# Nanobody mutations against a Pseudomonas ribosomal subunit interface protein

The target is the ribosomal subunit interface protein from Pseudomonas.

Target sequence: MQVLVNSDNHIDTSSSQASGIREHVQHKLQRFEDHLTRIELHLSDENGHKGGQDKRCQIEARPKGRDPVSVSHQAETLNQAIEGAMDKLGTVLERAVARTRVH

Starting nanobody, numbered sequentially along the chain: QVQLVESGGGLVQAGGSLRLSCAASERTDNFWAMGWFRQAPGKEREFVAAINWVRGSTDYADSVKGRFTISRDNNKNTISLQMNSLKPEDTAVYYCAARYSEGGGLRRGRADHWGQGTQVTVSS

Here is the predicted structure of the unmutated complex.
Amino acid sequence: MQVLVNSDNHIDTSSSQASGIREHVQHKLQRFEDHLTRIELHLSDENGHKGGQDKRCQIEARPKGRDPVSVSHQAETLNQAIEGAMDKLGTVLERAVARTRVH
Amino acid sequence: QVQLVESGGGLVQAGGSLRLSCAASERTDNFWAMGWFRQAPGKEREFVAAINWVRGSTDYADSVKGRFTISRDNNKNTISLQMNSLKPEDTAVYYCAARYSEGGGLRRGRADHWGQGTQVTVSS
Repeated sequence: MQVLVNSDNHIDTSSSQASGIREHVQHKLQRFEDHLTRIELHLSDENGHKGGQDKRCQIEARPKGRDPVSVSHQAETLNQAIEGAMDKLGTVLERAVARTRVH
Repeated sequence: QVQLVESGGGLVQAGGSLRLSCAASERTDNFWAMGWFRQAPGKEREFVAAINWVRGSTDYADSVKGRFTISRDNNKNTISLQMNSLKPEDTAVYYCAARYSEGGGLRRGRADHWGQGTQVTVSS
């Protein structure tokens, strides 16, 4: 399973922070490792609206032999946006795996 | 290079209070978690308290629950440890720690950065 982290012009992610994000994603999605080829995170700063939830994480996951799935989450901090998006992705992947193997 | 600098240590009588601070060289919410450890002479470094920026949750060692409070300053690069009802067994060097990932866990002693430490001495 390959994990890619991409950020837009408004987010400065250090190499140490990017490595930490990849480690966390791999750990959190470890149970799906045999079902996925690629996870790609797109990190952005959605400034310009009132409110404090201006960080966004979009995740595209590529299951083996299936169409990609995509989720997103917006939050006050980058790490909160990442965690929220990963929670949503976990739910989507659990449903997909359950339908294939149990049904 | 990220630096963590502790302050607020010192000598205090049993039953007293101290507040430790840890200043980070970057925003604290760039980390997944930050926390405090301590090491008494001749003992292994042990977990004291942690705060998770993502869930907003706190975690404490059983020996300090109800006496110590970890907190963050949302507008600064600082976390604090309020230590109340101090006991002689709380005497140690206190270290700040920070981690970019929750995998392995700060509670288990995995940190990306450690501070230099600040001495806390509690007299009877």

All structures and binding outcomes here come from computed predictions, not from measurements.

## Design 1: V54→D, S101→A

In the starting nanobody, the first reference, V54 in CDR2 packed against target N79 and E83, while S101 in CDR3 lay against target G20 and E23. Mutating both was predicted to be deleterious, and no reliable pose emerged. Aspartate may have been repelled by E83, but the loss of the serine hydroxyl could also have mattered.

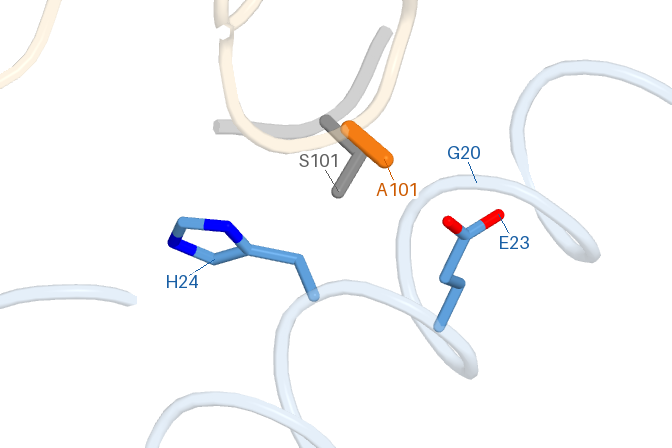
S101→A beside target G20, E23 and H24, with the old side chain in gray, the new one in orange and target residues in blue. In every panel, a dashed line is a polar contact in that particular model; only those that persist from model to model count as bonds in the text.

## Design 2: S101→E

This design changed only the serine facing target G20 and E23. The mutation was predicted to be strongly deleterious, leaving the binding mode uncertain. A small residue can sit close to a helix at a glycine, whereas glutamate probably crowded that spot and brought negative charge up against E23.

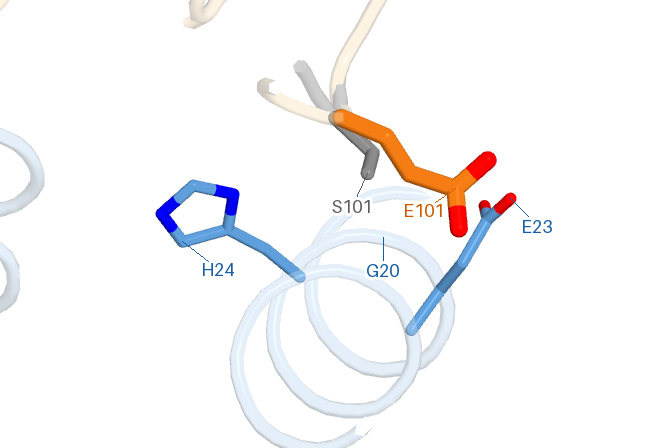
S101→E laid onto the reference pose, with target G20, E23 and H24.

## Design 3: V54→T, E102→N

V54 rested on target N79 and E83, and E102 in CDR3 sat near the like charge of E83. The prediction for the pair was strongly deleterious, with no dependable pose. Removing a repulsion should help in principle, so either threonine was too polar for the valine's site or asparagine suited position 102 poorly.

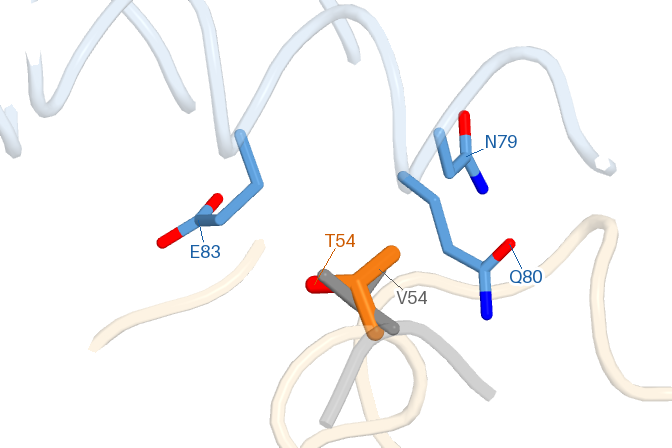
V54→T with target N79, Q80 and E83.

## Design 4: D29→H, W32→L

Both mutations fell in CDR1, where D29 touched target T77 and W32 covered target H24, N79 and E83. Together they were predicted to be highly deleterious, and the nanobody could not be placed reliably. Leucine may have been a poor substitute for a flat aromatic ring, although the histidine's share is unknown.

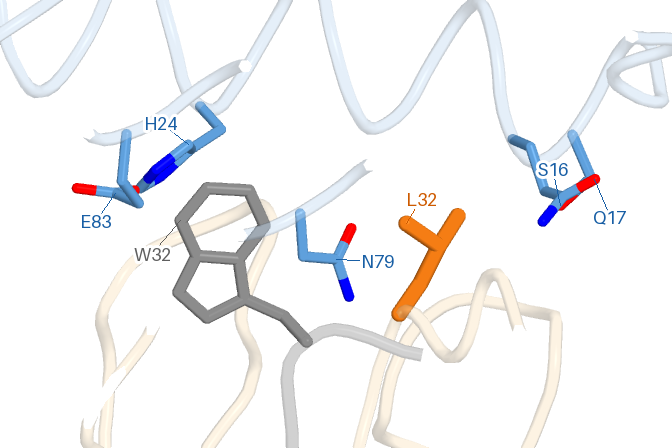
W32→L with target S16, Q17, H24, N79 and E83.

## Design 5: W32→F, Y100→W, R108→D

W32 lay against target H24, N79 and E83. In CDR3, Y100 packed on target S16 and Q17, while R108 had no persistent contact. This combination was also predicted to be strongly deleterious. With no trustworthy pose, the effects of the two ring swaps and the charge reversal could not be separated.

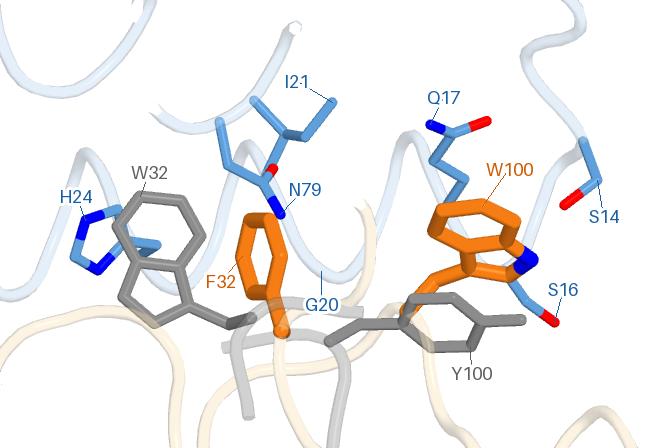
W32→F and Y100→W amid target S16, Q17, G20, I21, H24 and N79.

## Design 6: E102→H, R110→I

E102 was close to the negative charge of target E83, and R110 in CDR3 formed a salt bridge with target E23. Replacing both was predicted to be beneficial, and this design became the reference.

H102 packed against target E23, H24 and H27, while I110 made no lasting contact. Histidine probably helped by replacing an unfavorable charge with a ring that could lie along the helix, though it was not tested alone. The R110 salt bridge was dispensable in this combination.

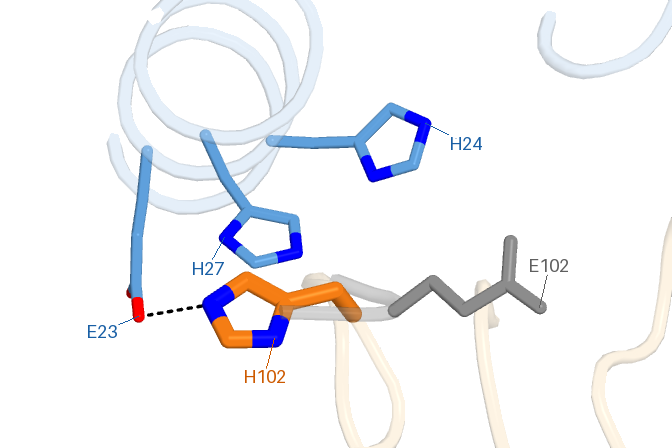
E102→H with target E23, H24 and H27.

## Design 7: W32→F

In the new reference, W32 touched target H24, N79, I82 and E83. On its own, phenylalanine was predicted to be beneficial, and it was carried forward.

F32 kept H24, N79 and I82, lost E83 and reached target I21. The smaller, wholly nonpolar ring seems to have fitted better toward the two isoleucines. The same mutation had appeared in design 5, whose loss therefore likely came from the accompanying mutations or the earlier background.

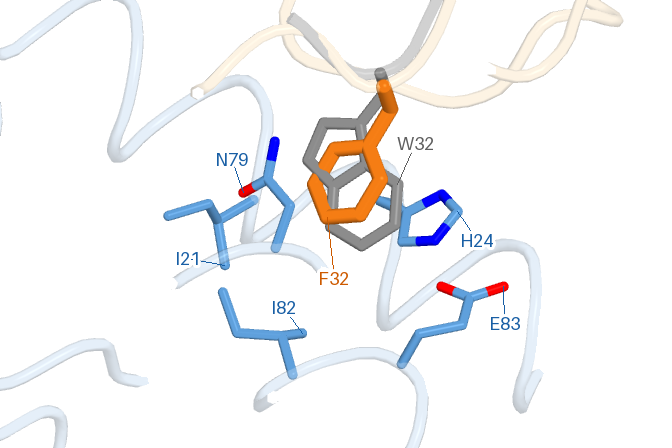
W32→F among target I21, H24, N79, I82 and E83.

## Design 8: Y100→W, S101→P

Y100 packed on target S16 and Q17. S101 lay against target G20 and E23 and hydrogen-bonded to the backbone of G20 and H24. A strongly deleterious effect was predicted, with no convincing pose. Proline cannot make the hydroxyl's bonds and restricts the loop backbone, which offers one explanation, but tryptophan may have contributed.

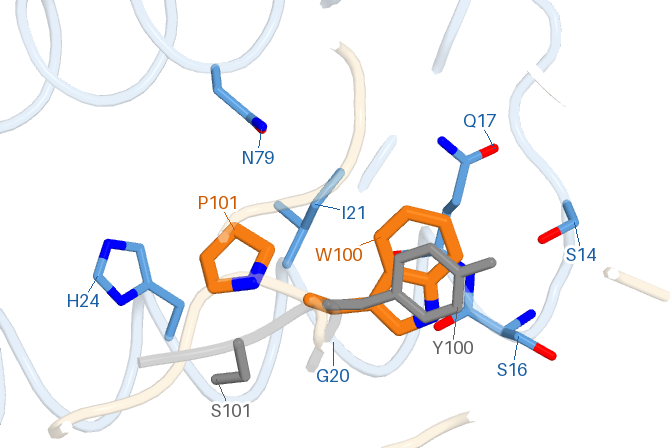
Y100→W and S101→P with target S16, Q17, G20, I21 and H24.

## Design 9: T28→I, W53→L

Neither T28 in CDR1 nor W53 in CDR2 touched the target consistently. The pair was predicted to be beneficial and joined the reference. Neither new residue made steady contact, and H102 lost its packing on target H24, so the contacts did not explain the gain.

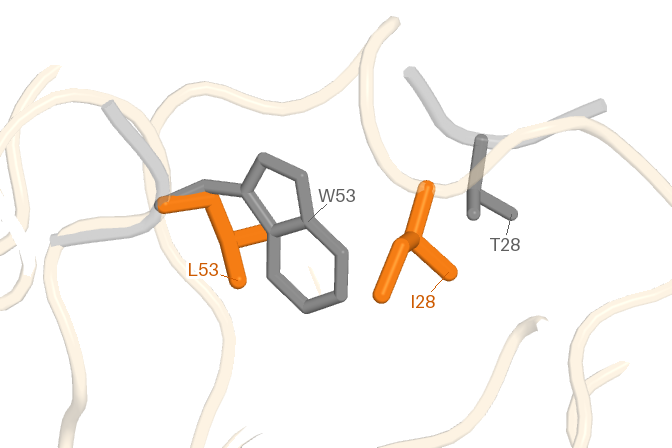
T28→I and W53→L, with no target residue near enough to draw.

## Design 10: F31→Y, N52→D, G103→L

F31 in CDR1 hydrogen-bonded to target N79 through its backbone, whereas N52 in CDR2 and G103 in CDR3 had no regular target partner. All three mutations were retained, as the combination was predicted to be beneficial.

Y31 preserved the backbone bond, and D52 and L103 made no stable contact. An effect on loop shape is possible, but no new contact at these positions accounted for the result.

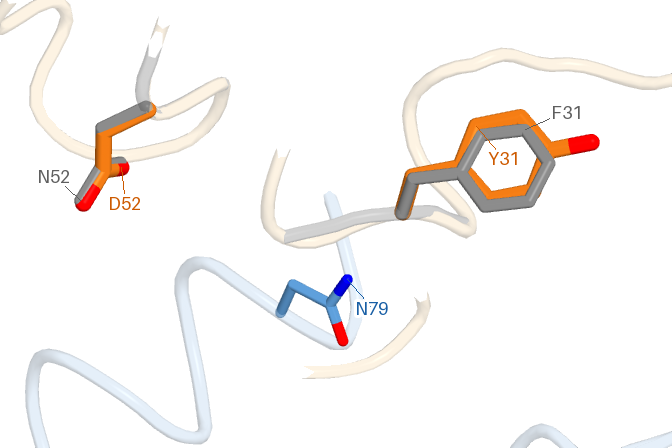
F31→Y and N52→D, with target N79.

## Design 11: F32→N, R99→K

F32 packed against target H24, N79 and I82, and R99 in CDR3 formed a salt bridge with target E23. These mutations were predicted to be deleterious.

N32 still touched H24 and N79 and gained a hydrogen bond to N79, but lost I82. K99 kept the positive charge without keeping the salt bridge, perhaps because lysine lacks arginine's reach and broad bonding group. The new hydrogen bond apparently could not offset these losses.

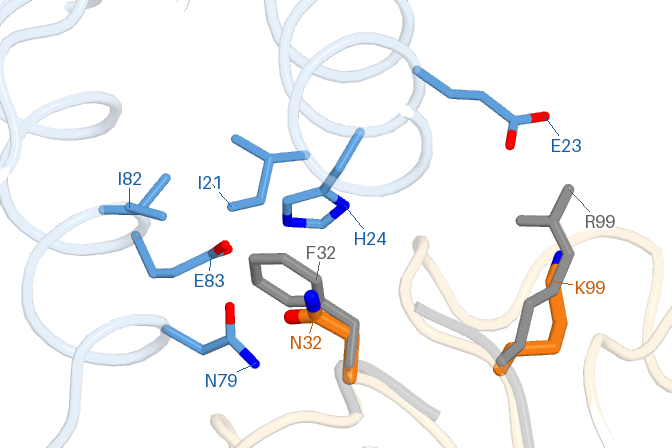
F32→N and R99→K with target I21, E23, H24, N79, I82 and E83.

## Design 12: Y100→S

The only residue mutated was the tyrosine resting on target S16 and Q17. Serine was predicted to be highly deleterious. It merely grazed target G20 and I21, suggesting that this position needed a large side chain to cover the helix and that a hydroxyl alone was insufficient.

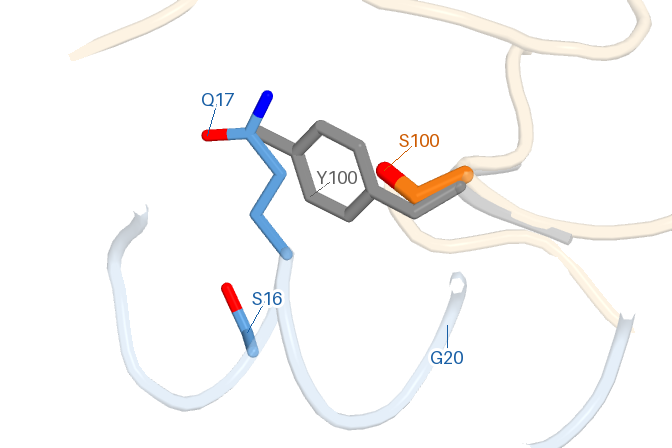
Y100→S with target S16, Q17 and G20.

## Design 13: F32→K, Y100→R, H102→S

F32 contacted target H24, N79 and I82, and Y100 contacted target S16 and Q17. H102 now packed on target E23, H24 and H27, with a hydrogen bond to E23 and a backbone hydrogen bond to H24.

Exchanging all three rings was predicted to be strongly deleterious, and no credible pose remained. Flexible charged chains and a small serine presumably could not replace their packing surfaces.

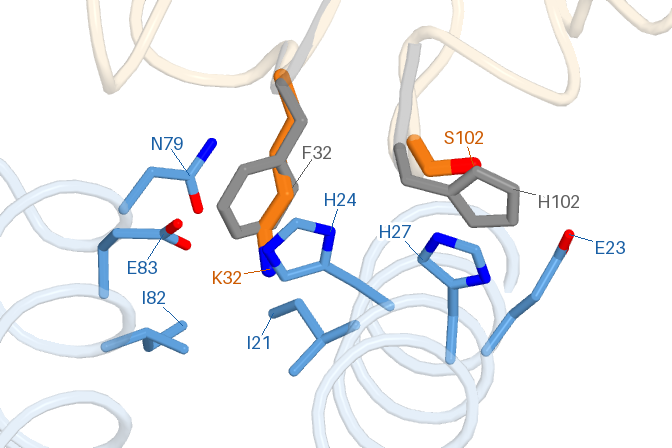
F32→K and H102→S laid onto the reference pose, with target I21, E23, H24, H27, N79, I82 and E83.

## Design 14: D29→A

D29 touched target T77 and made a backbone hydrogen bond to target N79. Alanine was predicted to be neutral, so the reference kept aspartate. A29 retained both interactions, which suggests that the carboxylate added little.

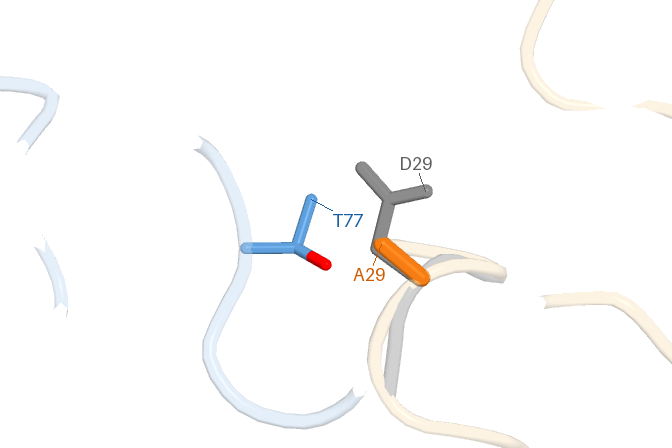
D29→A beside target T77.

## Design 15: Y31→F, Y100→V, S101→A

Y31 bonded to target N79 through its backbone, Y100 lay on target S16 and Q17, and S101 nestled against target G20 and E23, bonding to the G20 and H24 backbone. The predicted effect was highly deleterious, with the pose unresolved. Since earlier references had carried F31, losing the ring at 100 and the hydroxyl at 101 seemed the likelier cause.

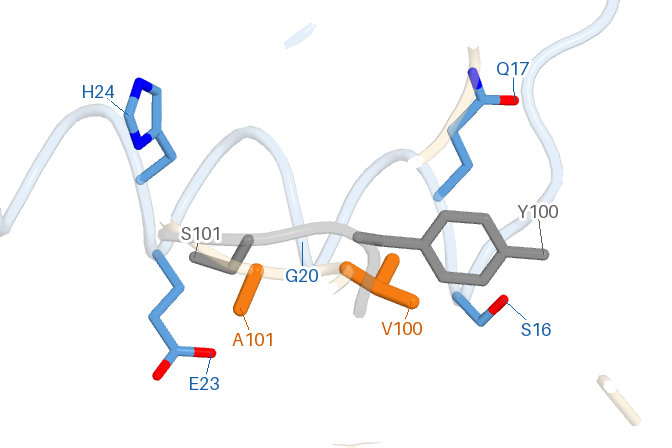
Y100→V and S101→A with target S16, Q17, G20, E23 and H24.

## Design 16: V54→T, H102→L

V54 packed against target N79, Q80 and E83, while H102 lay along target E23, H24 and H27 and hydrogen-bonded to E23 and H24. This pair was predicted to be strongly deleterious.

T54 lost N79, and L102 kept only its packing on H24 and H27. Target E83 also gained a contact with nanobody F32 and lost its packing against nanobody R55. Leucine's inability to bond to E23 plausibly mattered, but V54→T had also featured in the loss in design 3.

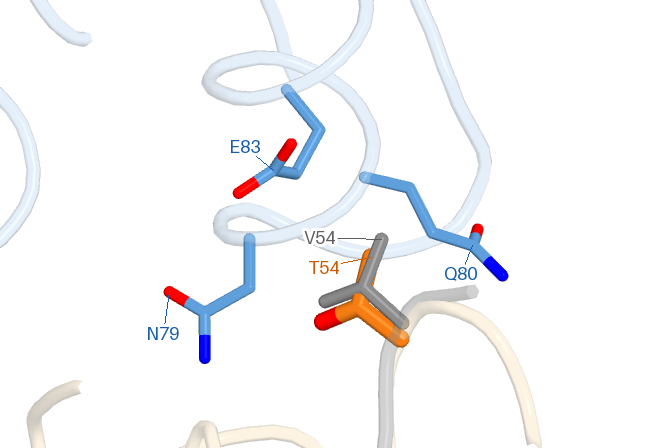
V54→T with target N79, Q80 and E83.

## Design 17: Y31→N

Y31's one steady contact was its backbone hydrogen bond to target N79. The mutation was predicted to be highly deleterious. The pose shifted and N31 had no consistent contact. Asparagine offers the same backbone groups, so the aromatic ring probably helped hold CDR1 in position.

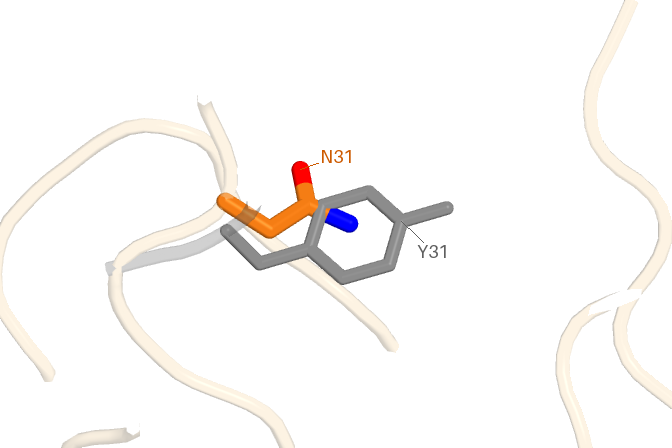
Y31→N with the reference nanobody laid onto the new pose and no target residue near enough to draw.

## Design 18: R55→K, Y100→W

R55 in CDR2 packed on target E83 and formed salt bridges with E83 and D87, despite the nearby positive charge of target K28. Y100 covered target S16 and Q17. The two mutations were predicted to be deleterious.

K55 still touched E83 and sat near K28, but bridged only to D87. W100 kept S16 and Q17 and added target G20, while nanobody N30 lost its backbone bond to target N79. Lysine probably could not span both carboxylates, though the larger ring may also have disturbed the fit.

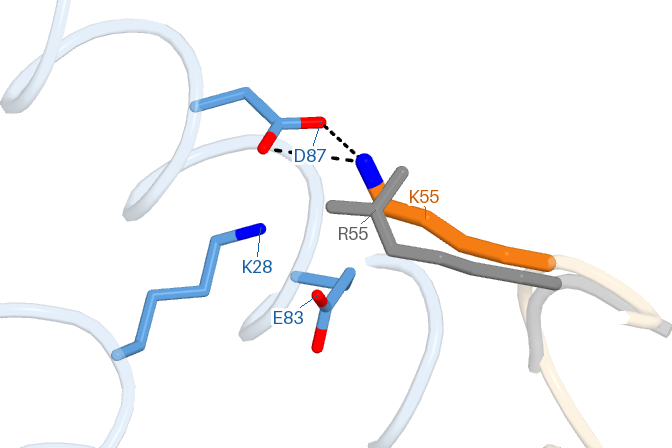
R55→K with target K28, E83 and D87.

## The best design

Design 10 was the best overall, predicted to be far better than the start and modelled with a confident interface. It carried T28→I, F31→Y, W32→F, N52→D, W53→L, E102→H, G103→L and R110→I.

Final sequence: QVQLVESGGGLVQAGGSLRLSCAASERIDNYFAMGWFRQAPGKEREFVAAIDLVRGSTDYADSVKGRFTISRDNNKNTISLQMNSLKPEDTAVYYCAARYSHLGGLRRGIADHWGQGTQVTVSS

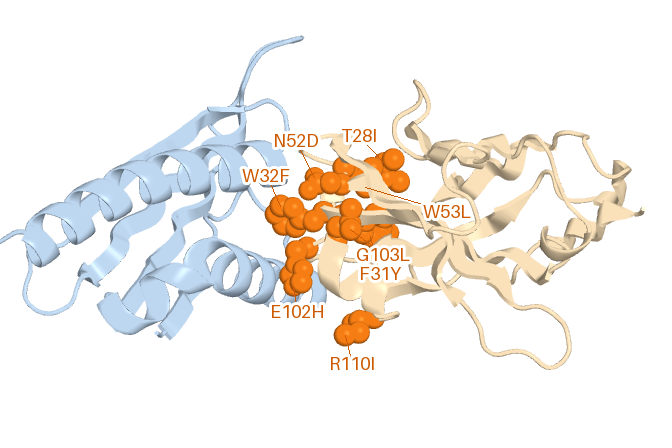
The final complex, with the target in pale blue, the nanobody in pale orange and side chains that differ from the start as orange spheres.

## What this target wants

Along the target helix running from S16 to K28, the predictions favored four consecutive CDR3 residues: arginine at 99 to pair with E23, tyrosine at 100 over S16 and Q17, serine at 101 against G20, and histidine at 102 to pack along E23, H24 and H27 and bond to E23.

At target N79, they favored backbone hydrogen bonds from nanobody residues 29 to 31, with an aromatic side chain at 31 and either aspartate or alanine at 29. Phenylalanine at 32 was preferred to tryptophan against target H24, N79 and I82. In CDR2, the favored residues were a nonpolar valine at 54 against target N79, Q80 and E83, and arginine at 55 to bridge target E83 and D87.

The clearest things to avoid, each predicted to be deleterious on its own, were asparagine at 31, serine at 100 and glutamate at 101. Lysine at 55 or 99, tryptophan at 100, polar residues at 54 and nonaromatic residues at 32 also fared poorly, but only in combinations, so those warnings are less certain.